A phenylalanine sits in a strand of the lysozyme from Lactococcus garvieae, with isoleucines and methionines nearby and an acidic loop just before it. That greasy patch with a charged rim is the site for an 86-residue helical minibinder.

Target sequence: AGVTRWTQAQADSAFENDIKKYEKAVNDYFTRSFNQNQFDAMASFTYNLGAGIFAQDGWEKNASNSYITASFPNYINKGSAFEEGLKKRRQAEVNLFNTPVSGGSETNKGEEEMFIIETEKNNYFITDGKFTWISNPGTLNNLKQGLKCPVIKMKDDEMRSMFNKLKG

Starting binder: SEEEEEENQKVAREVFFIIMDARIVFQRSEDLDKYERTYKRAEREIDEYIEKNRNSAVYPMLLKMKSFLNNIYARFMREKKREQQQ

Backbone model:
Amino acid sequence: AGVTRWTQAQADSAFENDIKKYEKAVNDYFTRSFNQNQFDAMASFTYNLGAGIFAQDGWEKNASNSYITASFPNYINKGSAFEEGLKKRRQAEVNLFNTPVSGGSETNKGEEEMFIIETEKNNYFITDGKFTWISNPGTLNNLKQGLKCPVIKMKDDEMRSMFNKLKG
Amino acid sequence: SEEEEEENQKVAREVFFIIMDARIVFQRSEDLDKYERTYKRAEREIDEYIEKNRNSAVYPMLLKMKSFLNNIYARFMREKKREQQQ
């Protein structure tokens, strides 16, 4: 059996299915909303890296903007011939994600108040309204080194006690 | 020095818990006057740390932490006012 030649309608449908696969991956995985620029950046990321990338790498389902933009630079295939091109692509995706949507966007410029809580057992990312464990060492490094996110040190039992009070 | 770094980390930790204790009140109370009293107490306590640490490396972080408290208070106050105006 040779290659099947597609009609225009079949080609349009295959293209739509291919795009929808990656769009669906973003919509199915995350519990937060994205504006159009954020969504386009996530879809570009997923298209490049695969529909299962978020689950494979344990992304937080309600990931903050800062978490997401700090995570993108981890995906540059370090050491490969593609590294430099992927760095540029990830930066373009970060830039797009951070670009406000004209005509009614309520997305603020980046989140200004963010902190890492470092304990003897765990690292946590804290913003206004979000409280997230950091499971990815590359993300932690990017938050500390790239975004200069301040670090607060405490005992893990202190952090857990506070977390329990917040949950009620 | 190591002693200065340890003191700076202790200060940051204590201020963080002042903020989080206030946030717990904002989460659990429906009383807007209590929100304001809680906020003003937390702000005063944080201002004391800021003043004591004006020449310390932790000072810029304390300013960020005060802004963090302010943002939390504004968000909860806005949300509760909206709920009570139904």
């Amino acid at each position: 059996a040779g290659v099947t030649r597609w009609t225009q309608a079949q080609a349009d449908s295959a293209f739509e299915n291919d795009i929808k696969k990656y769009e669906k991956a973003v919509n199915d995985y995350f519990t937060r909303s994205f504006n159009q620029n954020q969504f386009d950046a996530m879809a570009s990321f997923t298209y490049n890296l695969g529909a299962g990338i978020f689950a494979q790498d344990g992304w937080e389902k309600n990931a903050s903007n800062s978490y997401i933009t700090a995570s993108f630079p981890n995906y540059i295939n370090k050491g490969s011939a593609f590294e430099e091109g992927l760095k540029k692509r990830r930066q373009a995706e970060v830039n797009l994600f951070n670009t406000p949507v004209s005509g009614g966007s309520e997305t603020n410029k980046g989140e200004e108040e963010m902190f890492i809580i470092e304990t003897e057992k765990n690292n946590y990312f804290i913003t206004d309204g979000k409280f997230t464990w950091i499971s990815n060492p590359g993300t932690l490094n990017n938050l500390k080194q790239g975004l200069k996110c301040p670090v607060i040190k405490m005992k893990d039992d202190e952090m857990r006690s506070m977390f329990n009070k917040l949950k009620g | 020095s190591e002693e200065e770094e340890e003191e700076n980390q202790k200060v940051a930790r204590e201020v963080f818990f002042i903020i989080m204790d206030a946030r717990i009140v904002f989460q659990r109370s429906e009383d807007l006057d209590k929100y304001e009293r809680t906020y003003k107490r937390a702000e005063r306590e944080i201002d004391e740390y800021i003043e004591k640490n004006r020449n310390s490396a932790v000072y810029p972080m304390l300013l960020k932490m005060k802004s963090f408290l302010n943002n939390i208070y504004a968000r909860f106050m806005r949300e509760k006012k909206r709920e009570q105006q139904q």

The phenylalanine is target F115. At the start, the binder's first helix lies across target I152, M154 and M162, while its third helix meets target E113, F115 and P150. Each variant adds binder mutations to the best design so far. All structures and binding outcomes here come from computation, and none has been measured.

What happens with F16Y/S67T, in the first and third helices?

Prediction: Binding is essentially unchanged, and the starting design stays. Y16 holds most of the phenylalanine's hydrophobic partners, giving up target I126. T67 still touches target E113 but no longer hydrogen bonds to it. The patch seems to tolerate a ring with an added hydroxyl.

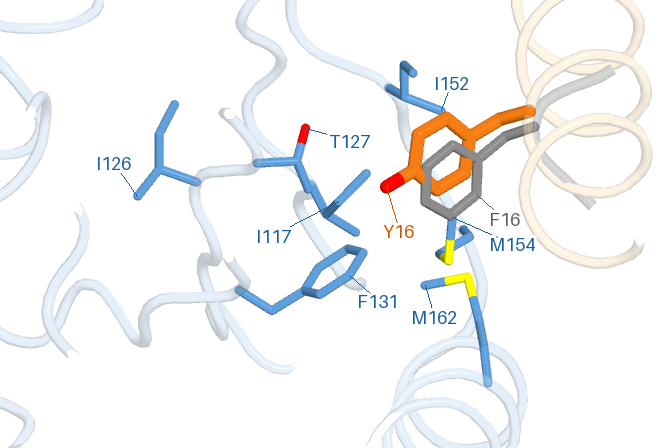
F16Y, with the old side chain in gray, the new one in orange, and target residues including I117, I126 and M162 in blue. These views use one predicted model apiece and draw its polar contacts as dashes; only those that persist from model to model count as bonds in the text.

How does Q27F/K64S fare in the same two helices?

Prediction: Predicted binding is weaker. Binder Q27 donates a hydrogen bond to the backbone of target L166, whereas phenylalanine can only lean against L166 and K167. S64 finds the backbone of target E112 and M114, where lysine made little contact, but this apparently does not compensate.

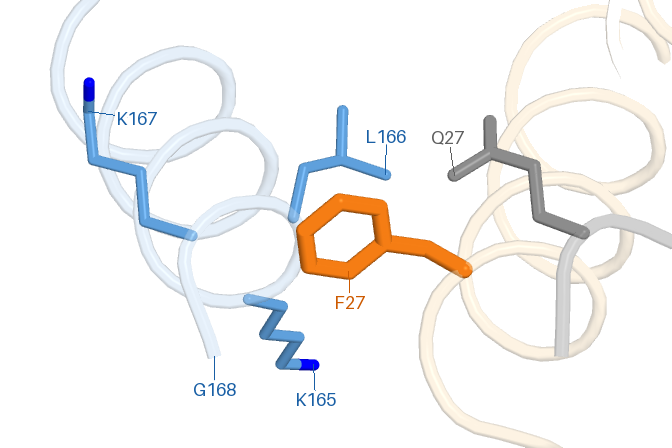
Q27F beside target K165, L166 and K167.

What about changing two phenylalanines with F17Y/F68I?

Prediction: Binding is predicted to be stronger, and both mutations carry forward. In the first helix, Y17 keeps target M154 and M162 and adds a hydrogen bond to E158. In the third, I68 retains target E113 and F115 while trading T127 and D128 for E111 and P150. The binder repositions, bringing its F16 against target F115. A branched side chain may fit better here than a flat ring, though either mutation could be responsible.

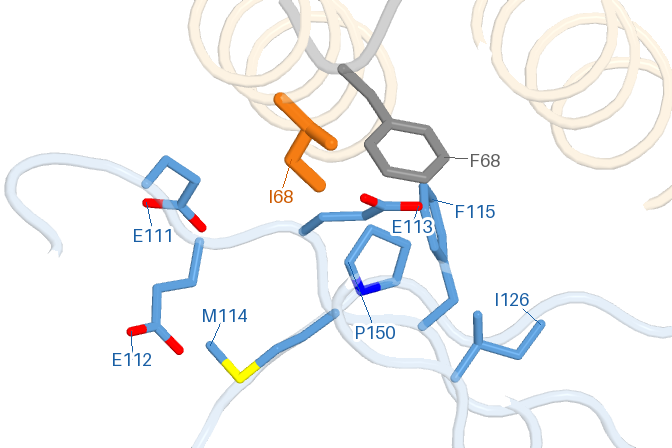
F68I among target E111, E113, F115 and P150.

Where does F16H/I68V lead?

Prediction: It leads to weaker predicted binding. H16 gains target M162 but lets go of I126 and M154, and the shorter V68 falls away from target E111 and P150. A more polar ring and a smaller branch probably cover the hydrophobic surface less well.

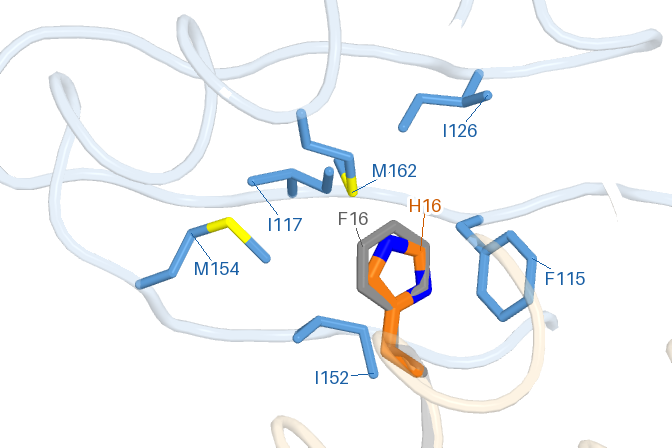
F16H facing target F115, I117, I152 and M162.

What does R13D/M20N do in the first helix?

Prediction: Predicted binding is much weaker, and the binder moves. D13 keeps a hydrogen bond to the backbone of target K153 but lacks arginine's long stalk, which rested on target I152 and M154. M20 lay against target F115 and M162, while N20 only grazes M162 and L166. Both losses plausibly reflect short polar groups replacing longer chains.

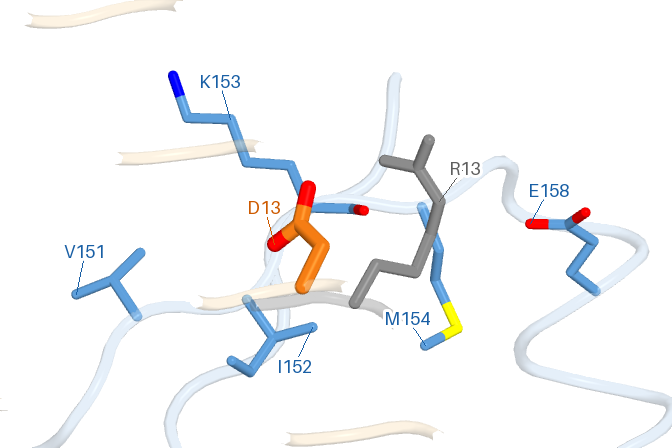
R13D near target I152, K153, M154 and E158.

And Q27M/R28V, farther along that helix?

Prediction: The modelled binding is weaker, with an altered pose. Binder Q27 and R28 hydrogen bond to the backbone of target L166 and K165, respectively. M27 merely touches L166, and V28 finds no lasting partner. Exposed backbone at the end of this target helix likely favors hydrogen-bond donors, which neither new side chain provides.

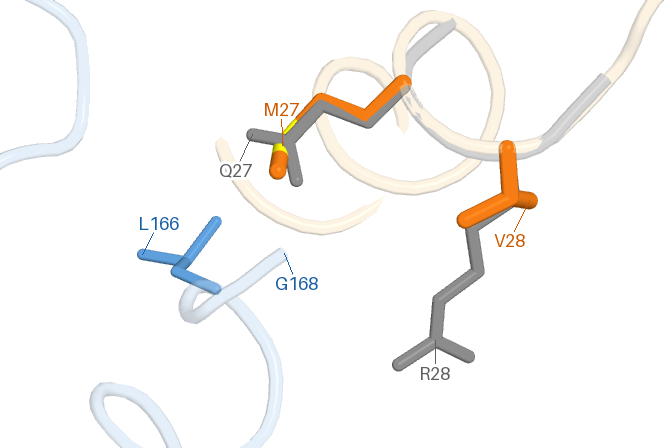
Q27M/R28V near target L166 and G168, with the old binder overlaid on the new pose.

What is the effect of A12L/K64Q, in the first and third helices?

Prediction: Predicted binding becomes stronger, so this is the best design so far. L12, like the alanine, only skims the target around I152. Q64 swaps lysine's salt bridge to target E111 for a hydrogen bond, preserves the contacts with P150 and the K148 backbone, and reaches L96. A neutral amide may suit this partly greasy spot, but the mutations are not tested separately.

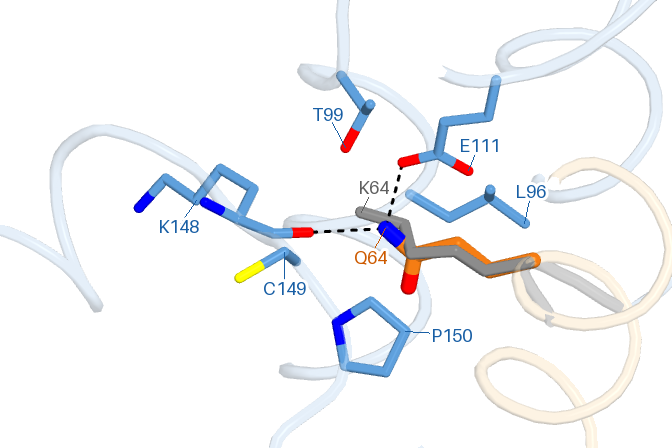
K64Q among target L96, E111, K148 and P150, with the old binder overlaid on the new pose.

How does the interface respond to M20S/S67N?

Prediction: The binder shifts, and predicted binding is much weaker. Methionine spanned target F115, M162 and L166, but serine reaches only M162. N67 drops the hydrogen bond to the backbone of target E111. As with asparagine at 20, the likely trouble is hydrophobic surface left uncovered.

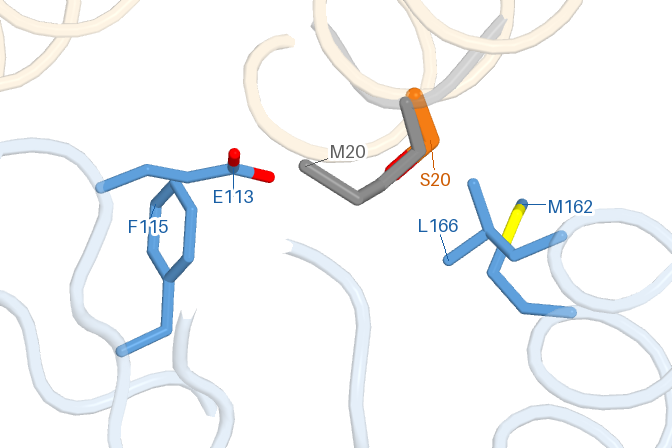
M20S beside target F115, M162 and L166.

What comes of Q9Y/I19V in the first helix?

Prediction: Binding is computed to be weaker. Y9 still lies against target K153 and hydrogen bonds to it, though no longer to its backbone. V19 scarcely reaches target F115, which isoleucine touched, and binder M20 loses that ring too. Thinner coverage of F115 is one possible cause.

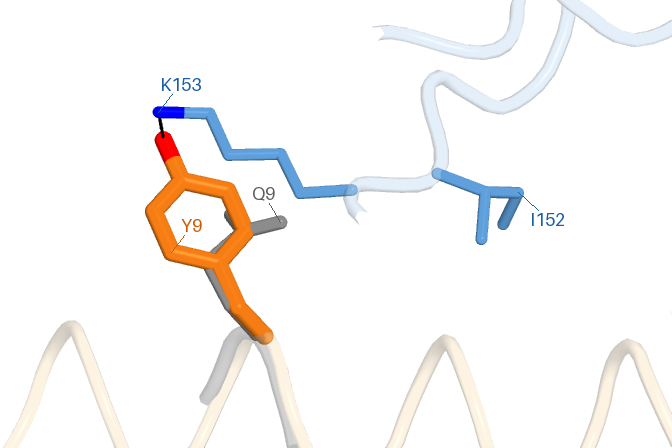
Q9Y next to target I152 and K153.

What if the first helix carries M20D/I24M?

Prediction: Predicted binding is weaker, and the binder sits differently. D20 only brushes target M162 and F163, putting a charge where methionine covered nonpolar surface. M24 loses isoleucine's hold on target K165 and L166. Every polar replacement at 20 has accompanied a loss, suggesting a need for hydrophobic bulk.

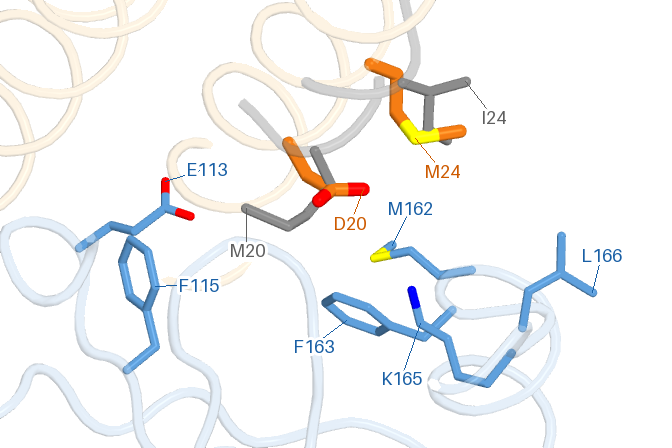
M20D/I24M near target F115, M162, K165 and L166.

How does R54W/I68Q turn out?

Prediction: Much weaker binding is predicted. R54, in the loop before the third helix, lay against target F15, I19 and Y47, with its backbone bonded to R89. Tryptophan keeps none of this, and nearby binder residues also release R89. Q68 gains hydrogen bonds to the backbone of target E112 and M114 but loses E111 and P150. Those bonds seem a poor exchange for the lost packing.

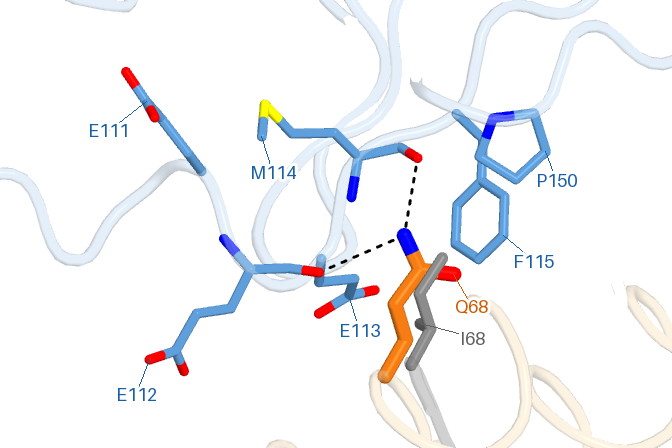
I68Q among target E112, M114, F115 and P150.

What does Q64Y/S67G bring to the third helix?

Prediction: Predicted binding is about the same, and neither mutation is kept. Y64 spreads onto target N37 and T99 but forfeits glutamine's hydrogen bonds to target E111 and K148, so extra packing may offset the lost polar contacts. G67 bonds to target E111 backbone to backbone, suggesting that the serine side chain is dispensable.

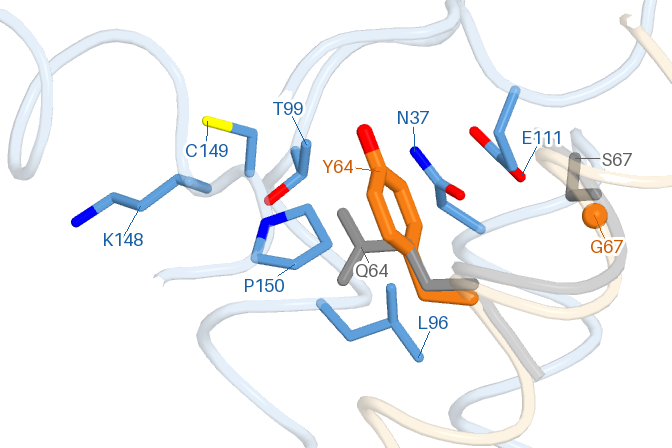
Q64Y/S67G with target N37, L96, T99, E111 and P150.

What follows from F16K/R75Y, in the first and third helices?

Prediction: Predicted binding is much weaker, and the complex cannot be placed with confidence. Binder F16 was nestled among target F115, I117, I126, I152 and M154, while R75 formed a salt bridge with target D128. Burying a lysine in that patch would probably be costly, although there are no reliable new contacts to examine.

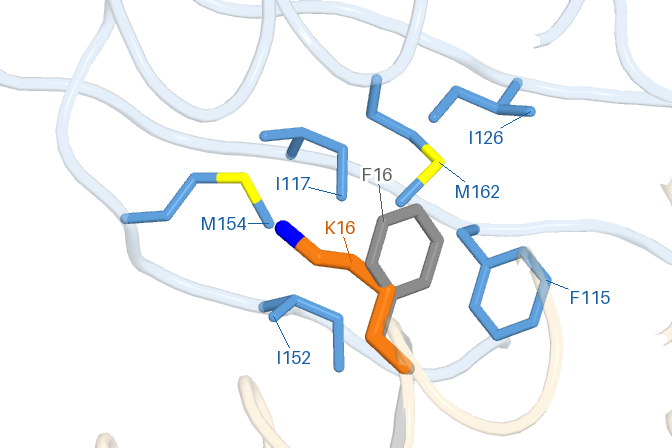
F16K near target F115, I117, I126 and I152, with the variant overlaid on the earlier design's pose.

How about Y17F/M61Q, again in those helices?

Prediction: This variant has stronger predicted binding and becomes the best design so far. The restored F17 stays against target M154 and M162 without the hydrogen bond to E158, so that bond appears unnecessary. Q61 leaves methionine's partner, target P150, and just grazes A92. Elsewhere, binder I50 meets target F15 and binder R54 hydrogen bonds to target Y47. The mutated residues' own contacts do not explain the gain.

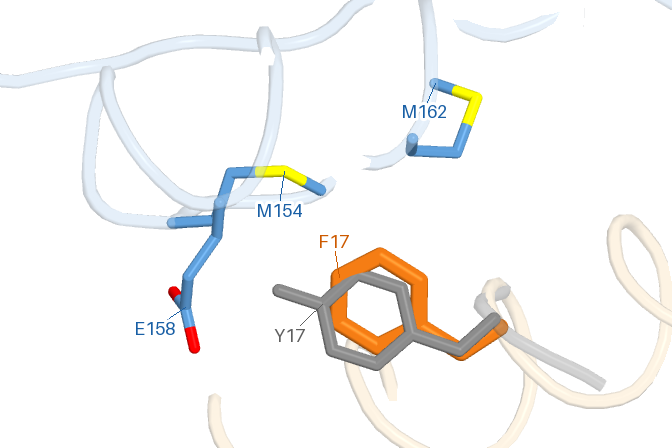
Y17F beside target M154, E158 and M162.

What happens when P60Y/I72R enters the third helix?

Prediction: The computed binding is much weaker, and the binder is displaced. Proline fitted against target R89, A92 and E93, whereas tyrosine makes no persistent contact, perhaps because it is too bulky. R72 exchanges packing against target E113 for a salt bridge with D128, which does not rescue the variant.

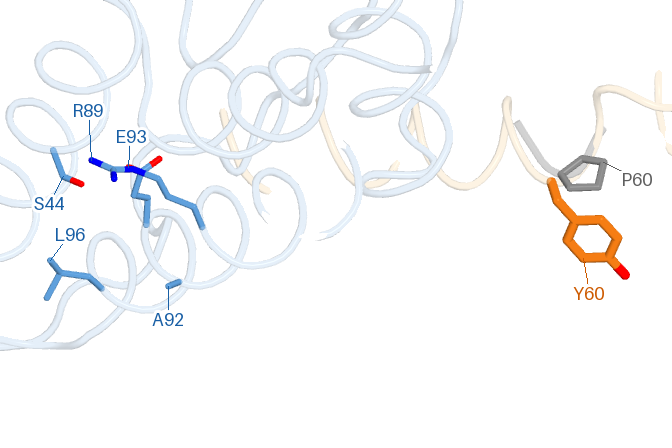
P60Y near target R89, A92 and E93.

What do the charges of Q9K/Q27E do in the first helix?

Prediction: They make predicted binding weaker. K9 still touches target K153, but now two positive charges sit close together. E27 loses the hydrogen bond to the backbone of target L166, as expected for a carboxylate that cannot donate one. Both could contribute, despite a new salt bridge between binder D21 and target K165.

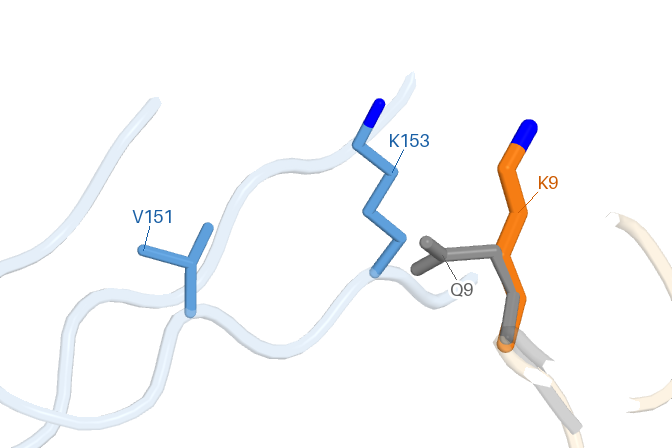
Q9K next to target V151 and K153.

Where does F17R/N71S leave the design?

Prediction: Predicted binding ends up weaker. R17 forms a salt bridge with target E158 and keeps M162, but it loses M154, and binder R13 loses its own bridge to E158. The charge pair is thus only relocated. In the third helix, N71 lay along target N108, G110 and E111, bonding to the backbone of the last two. Serine manages just a hydrogen bond to target E112, probably a looser grip on the loop.

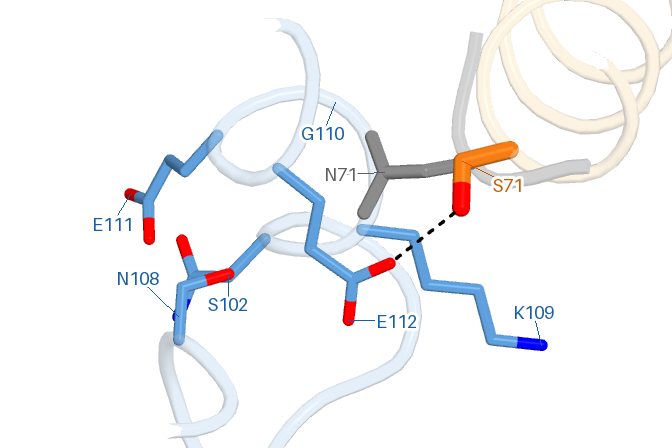
N71S beside target N108, G110, E111 and E112.

And L63Y/Q64F, side by side in the third helix?

Prediction: Binding is predicted to be much weaker. Y63 abandons leucine's contacts with target D40 and S44. F64 keeps target E111 and P150 but loses L96 and glutamine's hydrogen bonds. Since tyrosine was tolerated at 64, suspicion falls on position 63, though the pair is not separated.

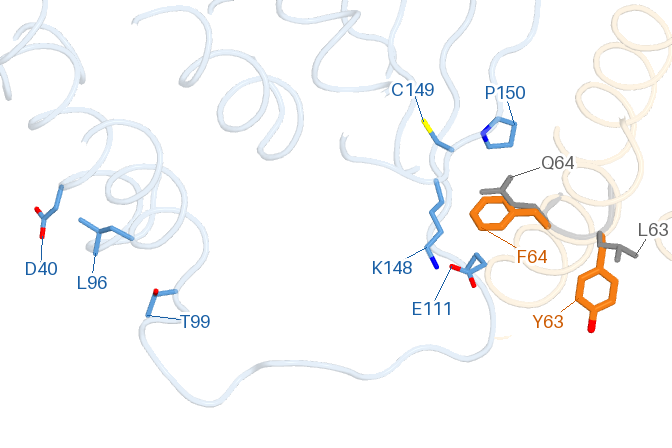
L63Y/Q64F near target D40, L96, E111 and P150.

The best design overall is the Y17F/M61Q variant. It differs from the start by A12L/M61Q/K64Q/F68I, with position 17 back to phenylalanine. Its predicted binding is much stronger than the starting design's, and its interface is modelled with confidence.

Final binder: SEEEEEENQKVLREVFFIIMDARIVFQRSEDLDKYERTYKRAEREIDEYIEKNRNSAVYPQLLQMKSILNNIYARFMREKKREQQQ

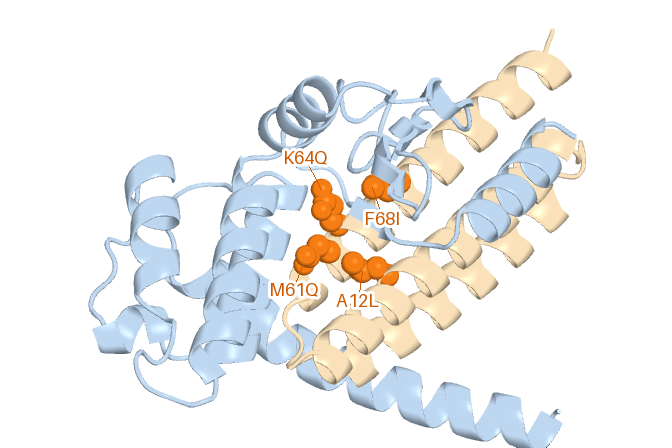
The whole final complex, with the target in pale blue, the binder in pale orange, and side chains that differ from the start as orange spheres.

So what does this target want? Because mutations come in pairs, the lessons for individual positions remain inferences. The predictions favor hydrophobic cover for the patch around target F115, I152 and M162: phenylalanine or tyrosine at binder positions 16 and 17, methionine at 20, and isoleucine at 19, 24 and 68.

At the rim, they favor hydrogen bonds to the target's backbone, supplied by binder R13, Q27, R28, Q64 and N71. Binder R23 and R75 add salt bridges to target E113 and D128. On the target's helical face, the preferred set is a long arginine at binder position 54, a compact proline at 60 and leucine at 63. Position 67 seems more forgiving, accepting threonine or glycine.

The predictions argue against polar or charged replacements at binder positions 16 and 20, valine or glutamine at 68, bulky rings at 54, 60 and 63, a positive charge at 9 beside target K153, and loss of the hydrogen-bond donor at 27. A new salt bridge seems unlikely to repay the packing it displaces.